Student: The target is a bacterial FeS cluster biogenesis domain-containing protein: MQTPTVKISKKAKAFIEEKKITDATFDLQELDVAGCCVGVAKEIQTVYRAPADASGYRYFHVDGFHIFVSRKIRILGPLTLTTEGLLWPKRLILDGATVPI

The starting nanobody, numbered sequentially like the target, is: QVQLQESGGGLVQSGGSLRLSCAASRNISSFEAIGWYRQAPGNQRELVASISKDGKTDYVDSVKGRFTISRDIAENTVYLQMNSLNPEDTAVYYCKGLTLDDGVENNYWGKGTQVTVSS

Structure prediction before any mutation:
């Protein structure tokens, strides 16, 4: 049984320090499909705080940063906390995690 | 609760223009970003253009020079001006909004508006 590892990229560390963030939670958000049978139903939501109830989350503590990953999220391999923001505002993401099928 | 309502879609001839509107139920200056996505039949939904809270705009390469995203804070509306349309632009266009409230990122989608470009 392998436990996934989590690394914090330089981009993520800079973002965390700039925004003064200590916690990140990655939740599964279900999208509203009311009135239309559109196929997009799920996205990974970033929440910049610890969850009120951690029992549904995988927990990682890396370099003083607290990371909570919903057990509903599919982990494909080693995780890297990084940022994305090409054409969209910069935000923390987990590389190596995806929505379930 | 945030609602986004698109309008302005329709049928237009190749070379023509359309302006899409996205009316928001929440002050548009409070969004981290608002953007336009499109989905053609059989394809994944793709980002077309975005405008950030500070007014910075971004575009996918295929629409640069033809499409312009803008906003009118007083009307609480984001626009997509689409010029020099071609049949490859045919899609359902969706407005998407991103908010950040008390550390929570939320994504909101409109219901979409159809754009059909005839040759």
């Amino acid at each position: 049984m392998q436990t996934p590892t989590v690394k914090i990229s330089k981009k993520a560390k800079a973002f965390i320090e700039e925004k003064k963030i200590t916690d990140a939670t990655f939740d599964l958000q279900e999208l509203d499909v009311a009135g239309c049978c559109v196929g997009v139903a799920k996205e990974i939501q970033t929440v910049y705080r610890a969850p009120a109830d951690a029992s549904g989350y995988r927990y990682f503590h890396v370099d003083g940063f607290h990371i909570f990953v919903s057990r509903k999220i599919r982990i494909l391999g080693p995780l890297t906390l990084t940022t994305e923001g090409l054409l969209w505002p910069k935000r923390l993401i987990l590389d190596g995690a995806t929505v379930p099928i | 609760q945030v609602q986004l309502q698109e309008s302005g879609g329709g049928l237009v001839q190749s070379g023509g223009s359309l302006r899409l509107s996205c009316a928001a139920s929440r002050n548009i200056s409070s969004f981290e970003a608002i953007g336009w996505y499109r989905q053609a039949p059989g394809n994944q939904r793709e980002l077309v253009a975005s405008i950030s809270k500070d007014g910075k705009t971004d575009y996918v390469d295929s629409v640069k020079g033809r499409f312009t995203i803008s906003r009118d804070i007083a009307e609480n509306t984001v626009y997509l001006q689409m010029n020099s349309l071609n049949p490859e632009d045919t899609a359902v266009y969706y407005c998407k909004g991103l908010t950040l409230d008390d550390g929570v990122e939320n994504n909101y989608w409109g219901k979409g508006t159809q754009v059909t470009v005839s040759s």

Tutor: The structures here, and the binding verdicts drawn from them, are computed rather than measured.

Student: Judge S50D/D58T/L100I. Binder Ser50 hydrogen-bonds to the backbone of target Leu87 and rests against Trp88, while binder Asp58 and Leu100 touch target Leu87 and Tyr48 respectively. Does predicted binding drop?

Tutor: Yes, sharply, so the starting design remains the parent, the best design so far. No reliable binding arrangement emerges. Aspartate may suit Ser50's hydrophobic surroundings poorly, but the replacements cannot be separated.

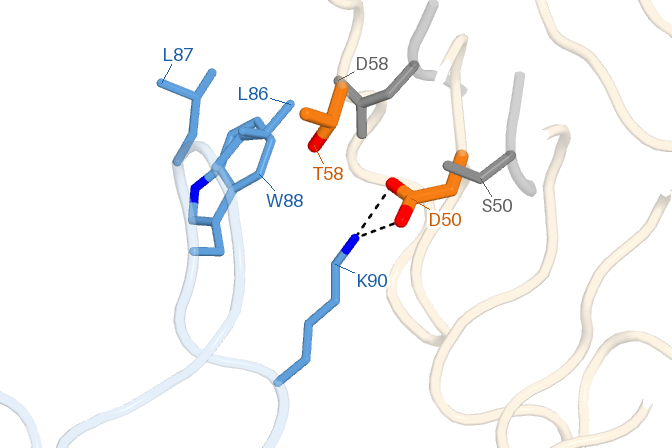
S50D and D58T near target Leu87 and Trp88, with old side chains gray, new ones orange and target residues blue. Each close-up shows one of several predicted models, with close polar atoms joined by dashes; the text follows the consensus of the predictions, so the two can differ.

Student: E32N/S50N changes Ser50 again, plus Glu32, which grazes target Pro89. True or false: it would outperform the parent.

Tutor: False, it is predicted to underperform badly, with no dependable placement. Asparagine can hydrogen-bond, but may be too long to stand in for serine.

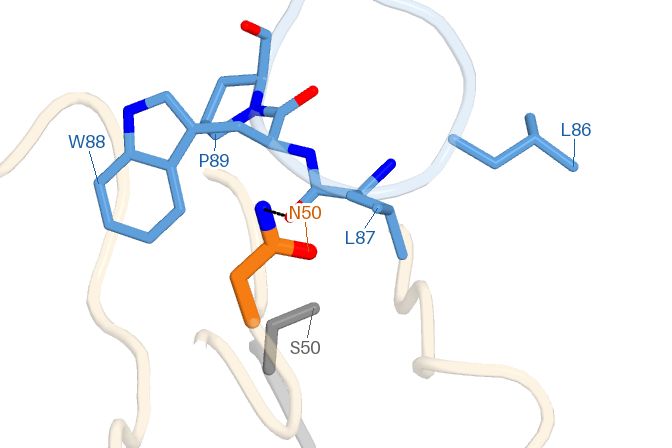
S50N beside target Leu87, Trp88 and Pro89.

Student: Would E32D/L98I/D102Y be a step backward? Besides Glu32, it replaces Leu98, against target Trp88 and Pro89, and Asp102, whose backbone bonds to target Arg49.

Tutor: Yes, modelled binding worsens greatly, and the new contacts are uncertain. Isoleucine's shape or tyrosine's bulk might disturb the binder's CDR3 loop.

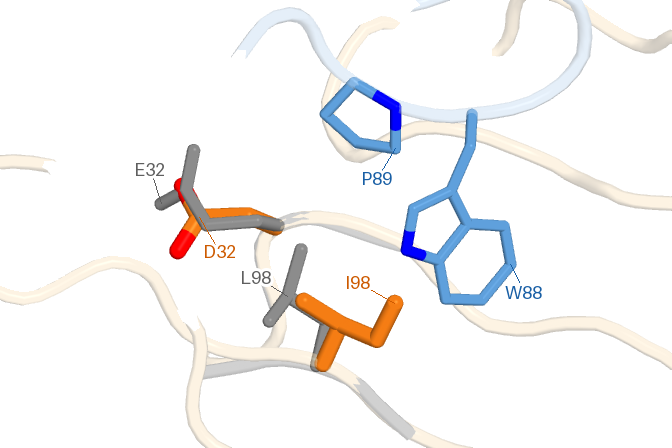
L98I and E32D laid onto the parent's pose near target Trp88 and Pro89.

Student: Binder Tyr59 brushes target Leu87, and binder Asn106 hydrogen-bonds to target Gln45. Say whether Y59M/N106S raises binding.

Tutor: It doesn't; it lowers predicted binding and leaves the docking unclear. Serine may be too short to reach that glutamine.

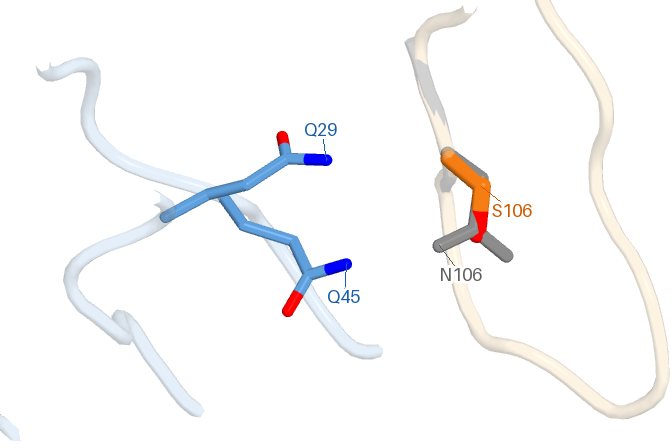
N106S near target Gln29 and Gln45.

Student: Does D58A/V104I do anything to binding at all? Binder Asp58 lies against target Leu87, and binder Val104 against target Val47.

Tutor: Yes, it weakens it greatly in the prediction, with no trustworthy fit. Alanine may give up packing, or isoleucine's extra carbon may crowd the target strand.

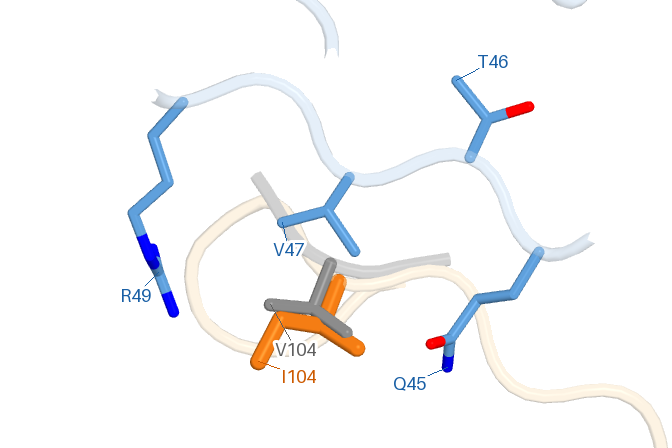
V104I near target Gln45, Thr46 and Val47.

Student: Judge E32D/D58Y/D102N, at the positions facing target Pro89, Leu87 and Arg49 respectively: does binding drop?

Tutor: Yes, predicted binding falls steeply. The complex is too uncertain for contacts to explain why.

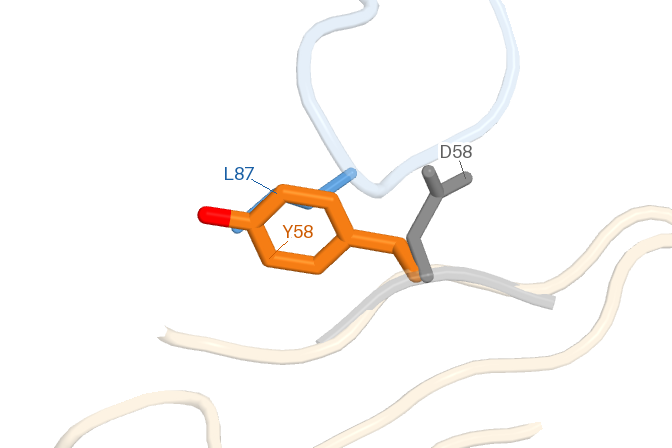
D58Y overlaid on the parent's pose beside target Leu87.

Student: E32F/D58K/Y59I replaces Glu32, at the fringe of target Pro89, and Asp58 and Tyr59, both by target Leu87. True or false: it would outperform the parent.

Tutor: True, it is predicted to, and it becomes the parent. Phe32 packs against target Pro89. Lys58 keeps the Leu87 contact and hydrogen-bonds to the backbones of target Gly85 and Trp88, while Ile59 only skims Leu87. Aromatic rings suit proline, and lysine can reach backbone carbonyls, so those two plausibly help, though neither is isolated.

Elsewhere, binder Val60 meets target Leu87, binder Tyr94 meets target Cys37, and binder Lys96 forms a salt bridge with target Glu43. Binder Leu98 loses target Pro89, and binder Glu105 loses target Tyr48.

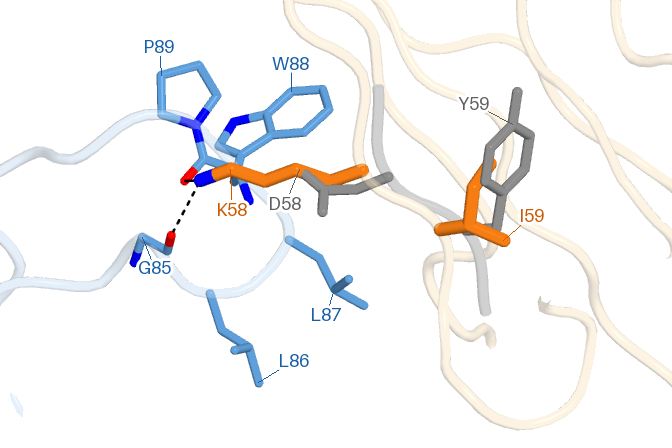
D58K and Y59I along the target loop from Gly85 to Pro89.

Student: Would G103S/N107P be a step backward? Binder Gly103 pairs backbone to backbone with target Tyr48. Binder Asn107 bonds to target Gln29 through backbone and side chain, and touches target Glu43.

Tutor: Yes, expected binding worsens greatly, without a clear docking. Proline lacks a backbone hydrogen donor and serine is less flexible than glycine, so either could distort CDR3.

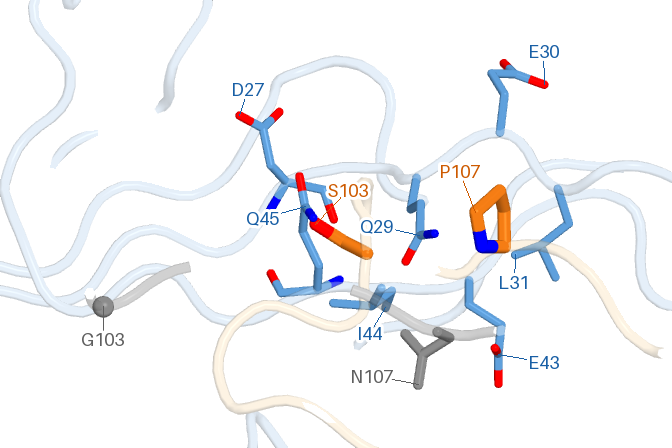
N107P and G103S laid onto the parent's pose, with target Gln29, Glu43 and Gln45.

Student: Say whether A33L/K58Y raises binding. Binder Ala33 sits against target Trp88 and Pro89, and binder Lys58 bonds to that loop's backbone.

Tutor: It doesn't; predicted binding is far lower, and the geometry unresolved. Leucine may overfill alanine's space, and tyrosine probably cannot reproduce lysine's bonds.

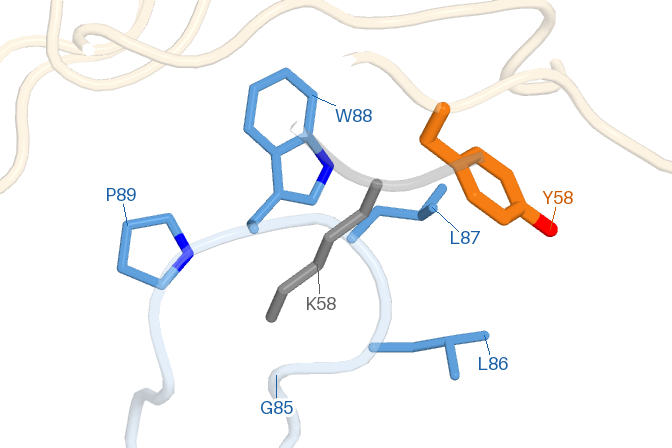
K58Y near target Gly85, Leu87 and Trp88.

Student: Does S50E/S52N do anything to binding? Binder Ser50 holds the backbone of target Leu87, and binder Ser52 just reaches target Pro89.

Tutor: Yes, it severely weakens modelled binding, and no convincing complex forms. Both side chains grow, perhaps beyond the room this target loop leaves.

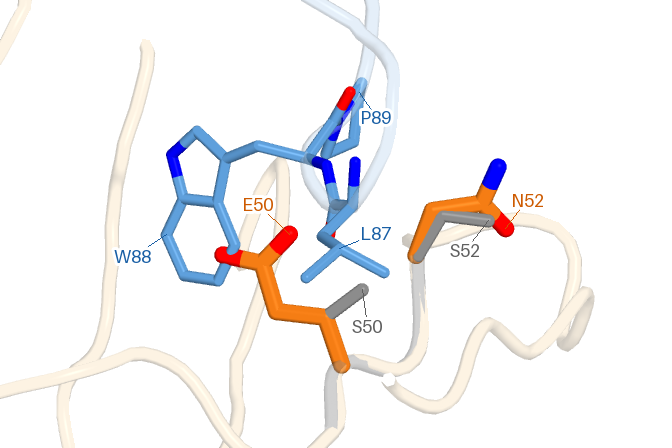
S50E and S52N overlaid on the parent's pose by target Leu87, Trp88 and Pro89.

Student: Judge I59F/E105A. Binder Ile59 skims target Leu87. Binder Glu105 hydrogen-bonds with target Gln45 and Thr46 and forms a salt bridge with target Arg91. Does binding drop?

Tutor: Yes, the predicted drop is large. The new contacts are unknown, but alanine cannot make that salt bridge, which is a likely contributor.

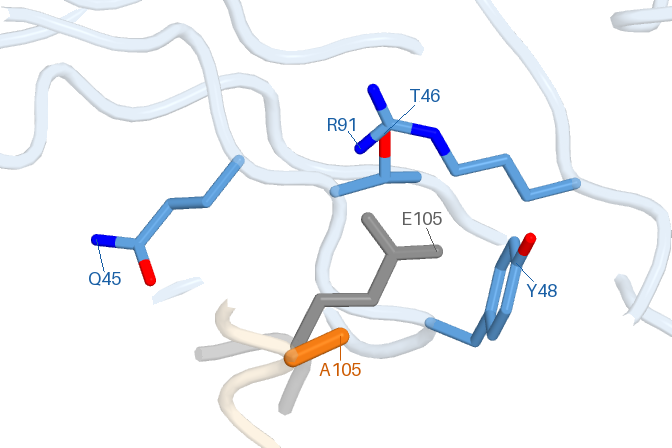
E105A near target Gln45, Thr46 and Arg91.

Student: L98Q/G103L/N107P replaces residues contacting target Trp88, Tyr48 and Gln29 respectively. True or false: it would outperform the parent.

Tutor: False, it is expected to fall far short, with no settled placement. Glutamine puts a polar group by the tryptophan, and losing glycine while adding proline may again strain the backbone.

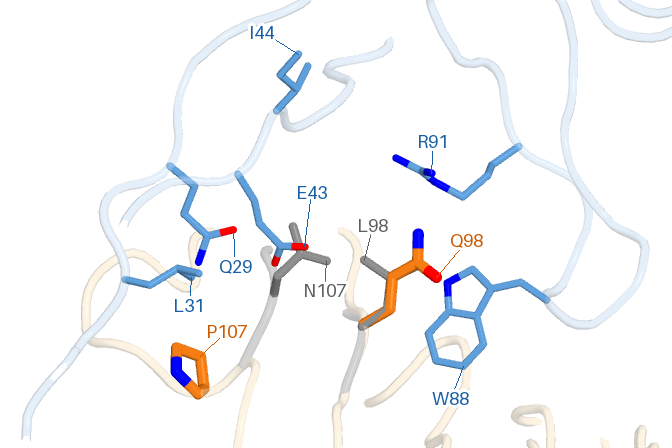
L98Q and N107P laid onto the parent's pose near target Trp88, Gln29 and Glu43.

Student: Would I34L/V104I be a step backward? Binder Ile34 hardly meets target Trp88, while binder Val104 leans on target Val47.

Tutor: Yes, computed binding is much worse, and the arrangement unreliable. Both rounds containing V104I fare badly, hinting at a tight fit there, although each includes another replacement.

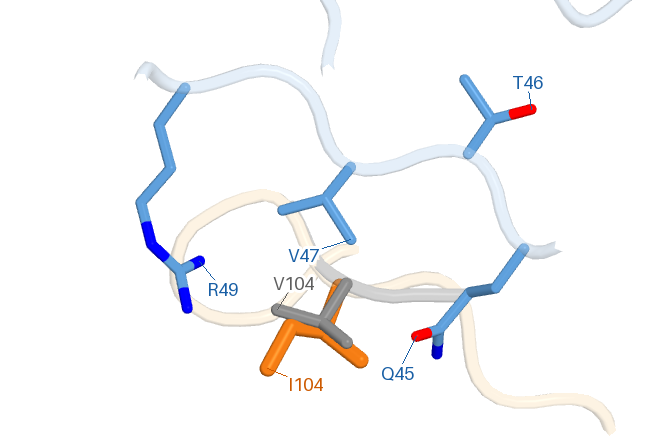
V104I beside target Gln45, Val47 and Arg49.

Student: Say whether A33G/I59M raises binding. Binder Ala33 touches target Trp88 and Pro89, and binder Ile59 is at the edge of target Leu87.

Tutor: It does in the prediction, giving a new parent. Gly33 only grazes those two residues, and Met59 stays peripheral. Binder Ser52 now packs against target Pro89, while binder Tyr94 loses target Cys37. Removing a methyl may let the target loop settle differently, but the contacts don't clearly explain the gain.

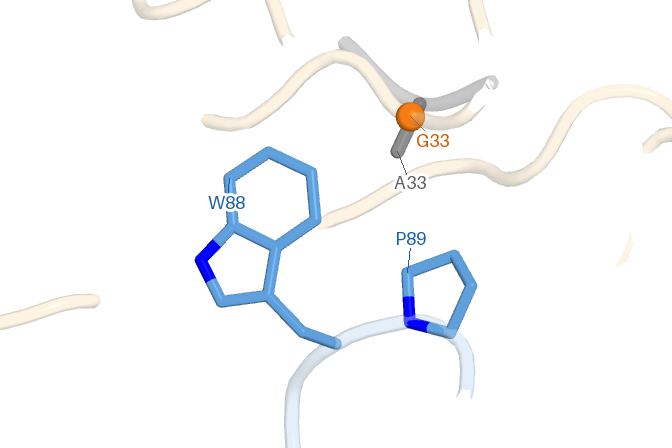
A33G beside target Trp88 and Pro89.

Student: Does L98V/N106Y do anything to binding? Binder Leu98 rests on target Trp88, and binder Asn106 bonds to target Gln45.

Tutor: Yes, it strengthens predicted binding, and both replacements carry forward. Val98 still contacts Trp88, while Tyr106 gives up the hydrogen bond and only brushes target Gln29 and Gln45. Binder Phe32 gains target Arg91, binder Tyr94 regains target Cys37, and binder Lys96 leaves Trp88. The smaller valine may allow better seating. Asn106's bond appears dispensable, so its loss alone is a doubtful explanation for the N106S round.

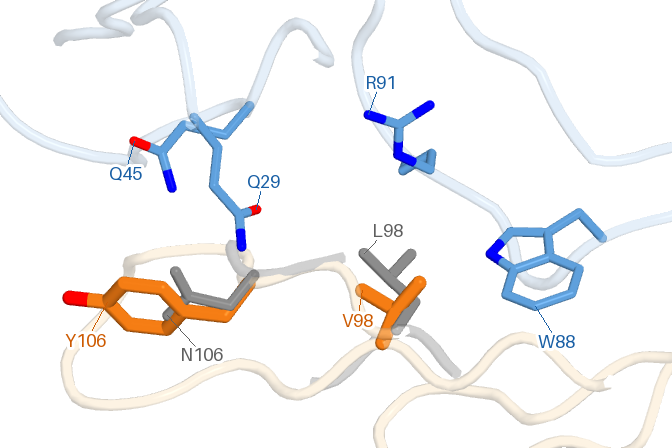
L98V and N106Y with target Trp88, Arg91, Gln29 and Gln45.

Student: Judge S50V/D102W, where binder Ser50 bonds to target Leu87 and binder Asp102's backbone to target Arg49: does binding drop?

Tutor: Yes, modelled binding drops heavily, leaving no credible docking. Valine lacks serine's hydrogen-bonding hydroxyl, though the bulky tryptophan could also be responsible.

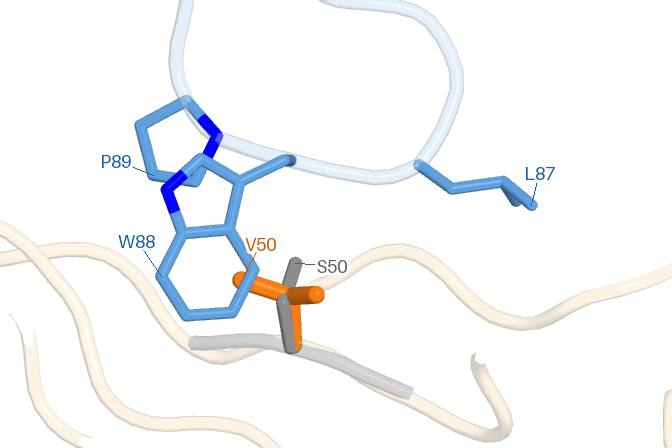
S50V overlaid on the parent's pose near target Leu87, Trp88 and Pro89.

Student: Y106R/N107T replaces the lightly engaged Tyr106 and also Asn107, which bonds to target Gln29 and touches Glu43. True or false: it would outperform the parent.

Tutor: False, it is predicted to underperform. Arg106 stays marginal. Thr107 keeps the backbone bond and the Glu43 contact but loses the side-chain bond to Gln29. That loss may explain the decline, even though binder Lys96 regains target Trp88.

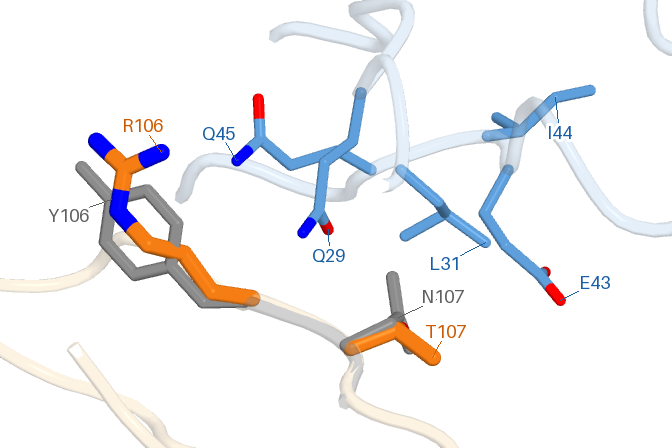
N107T and Y106R near target Gln29, Glu43 and Gln45.

Student: Would S52Y/E105D be a step backward? Binder Ser52 touches target Pro89, and binder Glu105 lies along target Thr46 and pairs with Arg91.

Tutor: Yes, predicted binding worsens greatly, with no dependable contacts to read. Aspartate keeps the charge but may lack the reach, and tyrosine may crowd the proline.

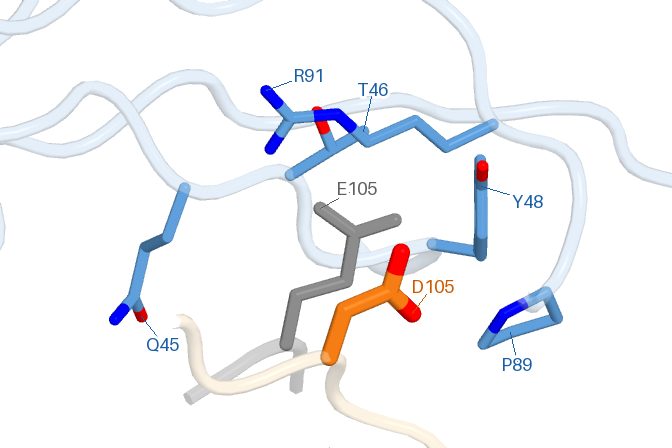
E105D near target Gln45, Thr46 and Arg91.

Student: Which design is best overall?

Tutor: The one carrying E32F/A33G/D58K/Y59M/L98V/N106Y, which has a confidently modelled interface and is predicted to bind far better than the start: QVQLQESGGGLVQSGGSLRLSCAASRNISSFFGIGWYRQAPGNQRELVASISKDGKTKMVDSVKGRFTISRDIAENTVYLQMNSLNPEDTAVYYCKGVTLDDGVEYNYWGKGTQVTVSS

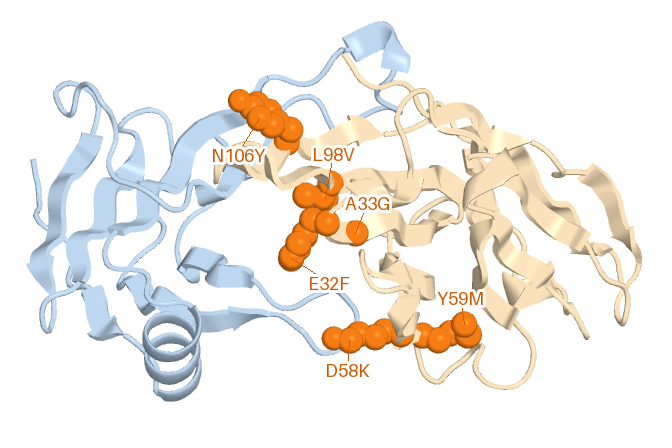
The final complex, with the target pale blue, the binder pale orange and side chains that differ from the start as orange spheres.

Student: What does this target want from a binder?

Tutor: The predictions favor two gripping surfaces. Around the target's loop from Gly85 to Pro89, the binder offers an aromatic Phe32, a long hydrogen donor in Lys58, hydrophobic Leu47, Val60 and Val98, and small residues at 33, 50 and 52, including Ser50's hydroxyl.

Along the target's stretch from Glu43 to Arg49, they favor backbone pairing through binder Gly103 and Glu105, with compact Val104 between. Binder Glu105 and Lys96 match the charges of target Arg91 and Glu43, and binder Asn107 offers an amide to target Gln29.

They disfavor variants that replace Ser50 or Gly103, enlarge 33, 52 or 104, shorten Glu105, or put tyrosine at 58 or proline at 107. Every round combines replacements, so each of these preferences remains an inference.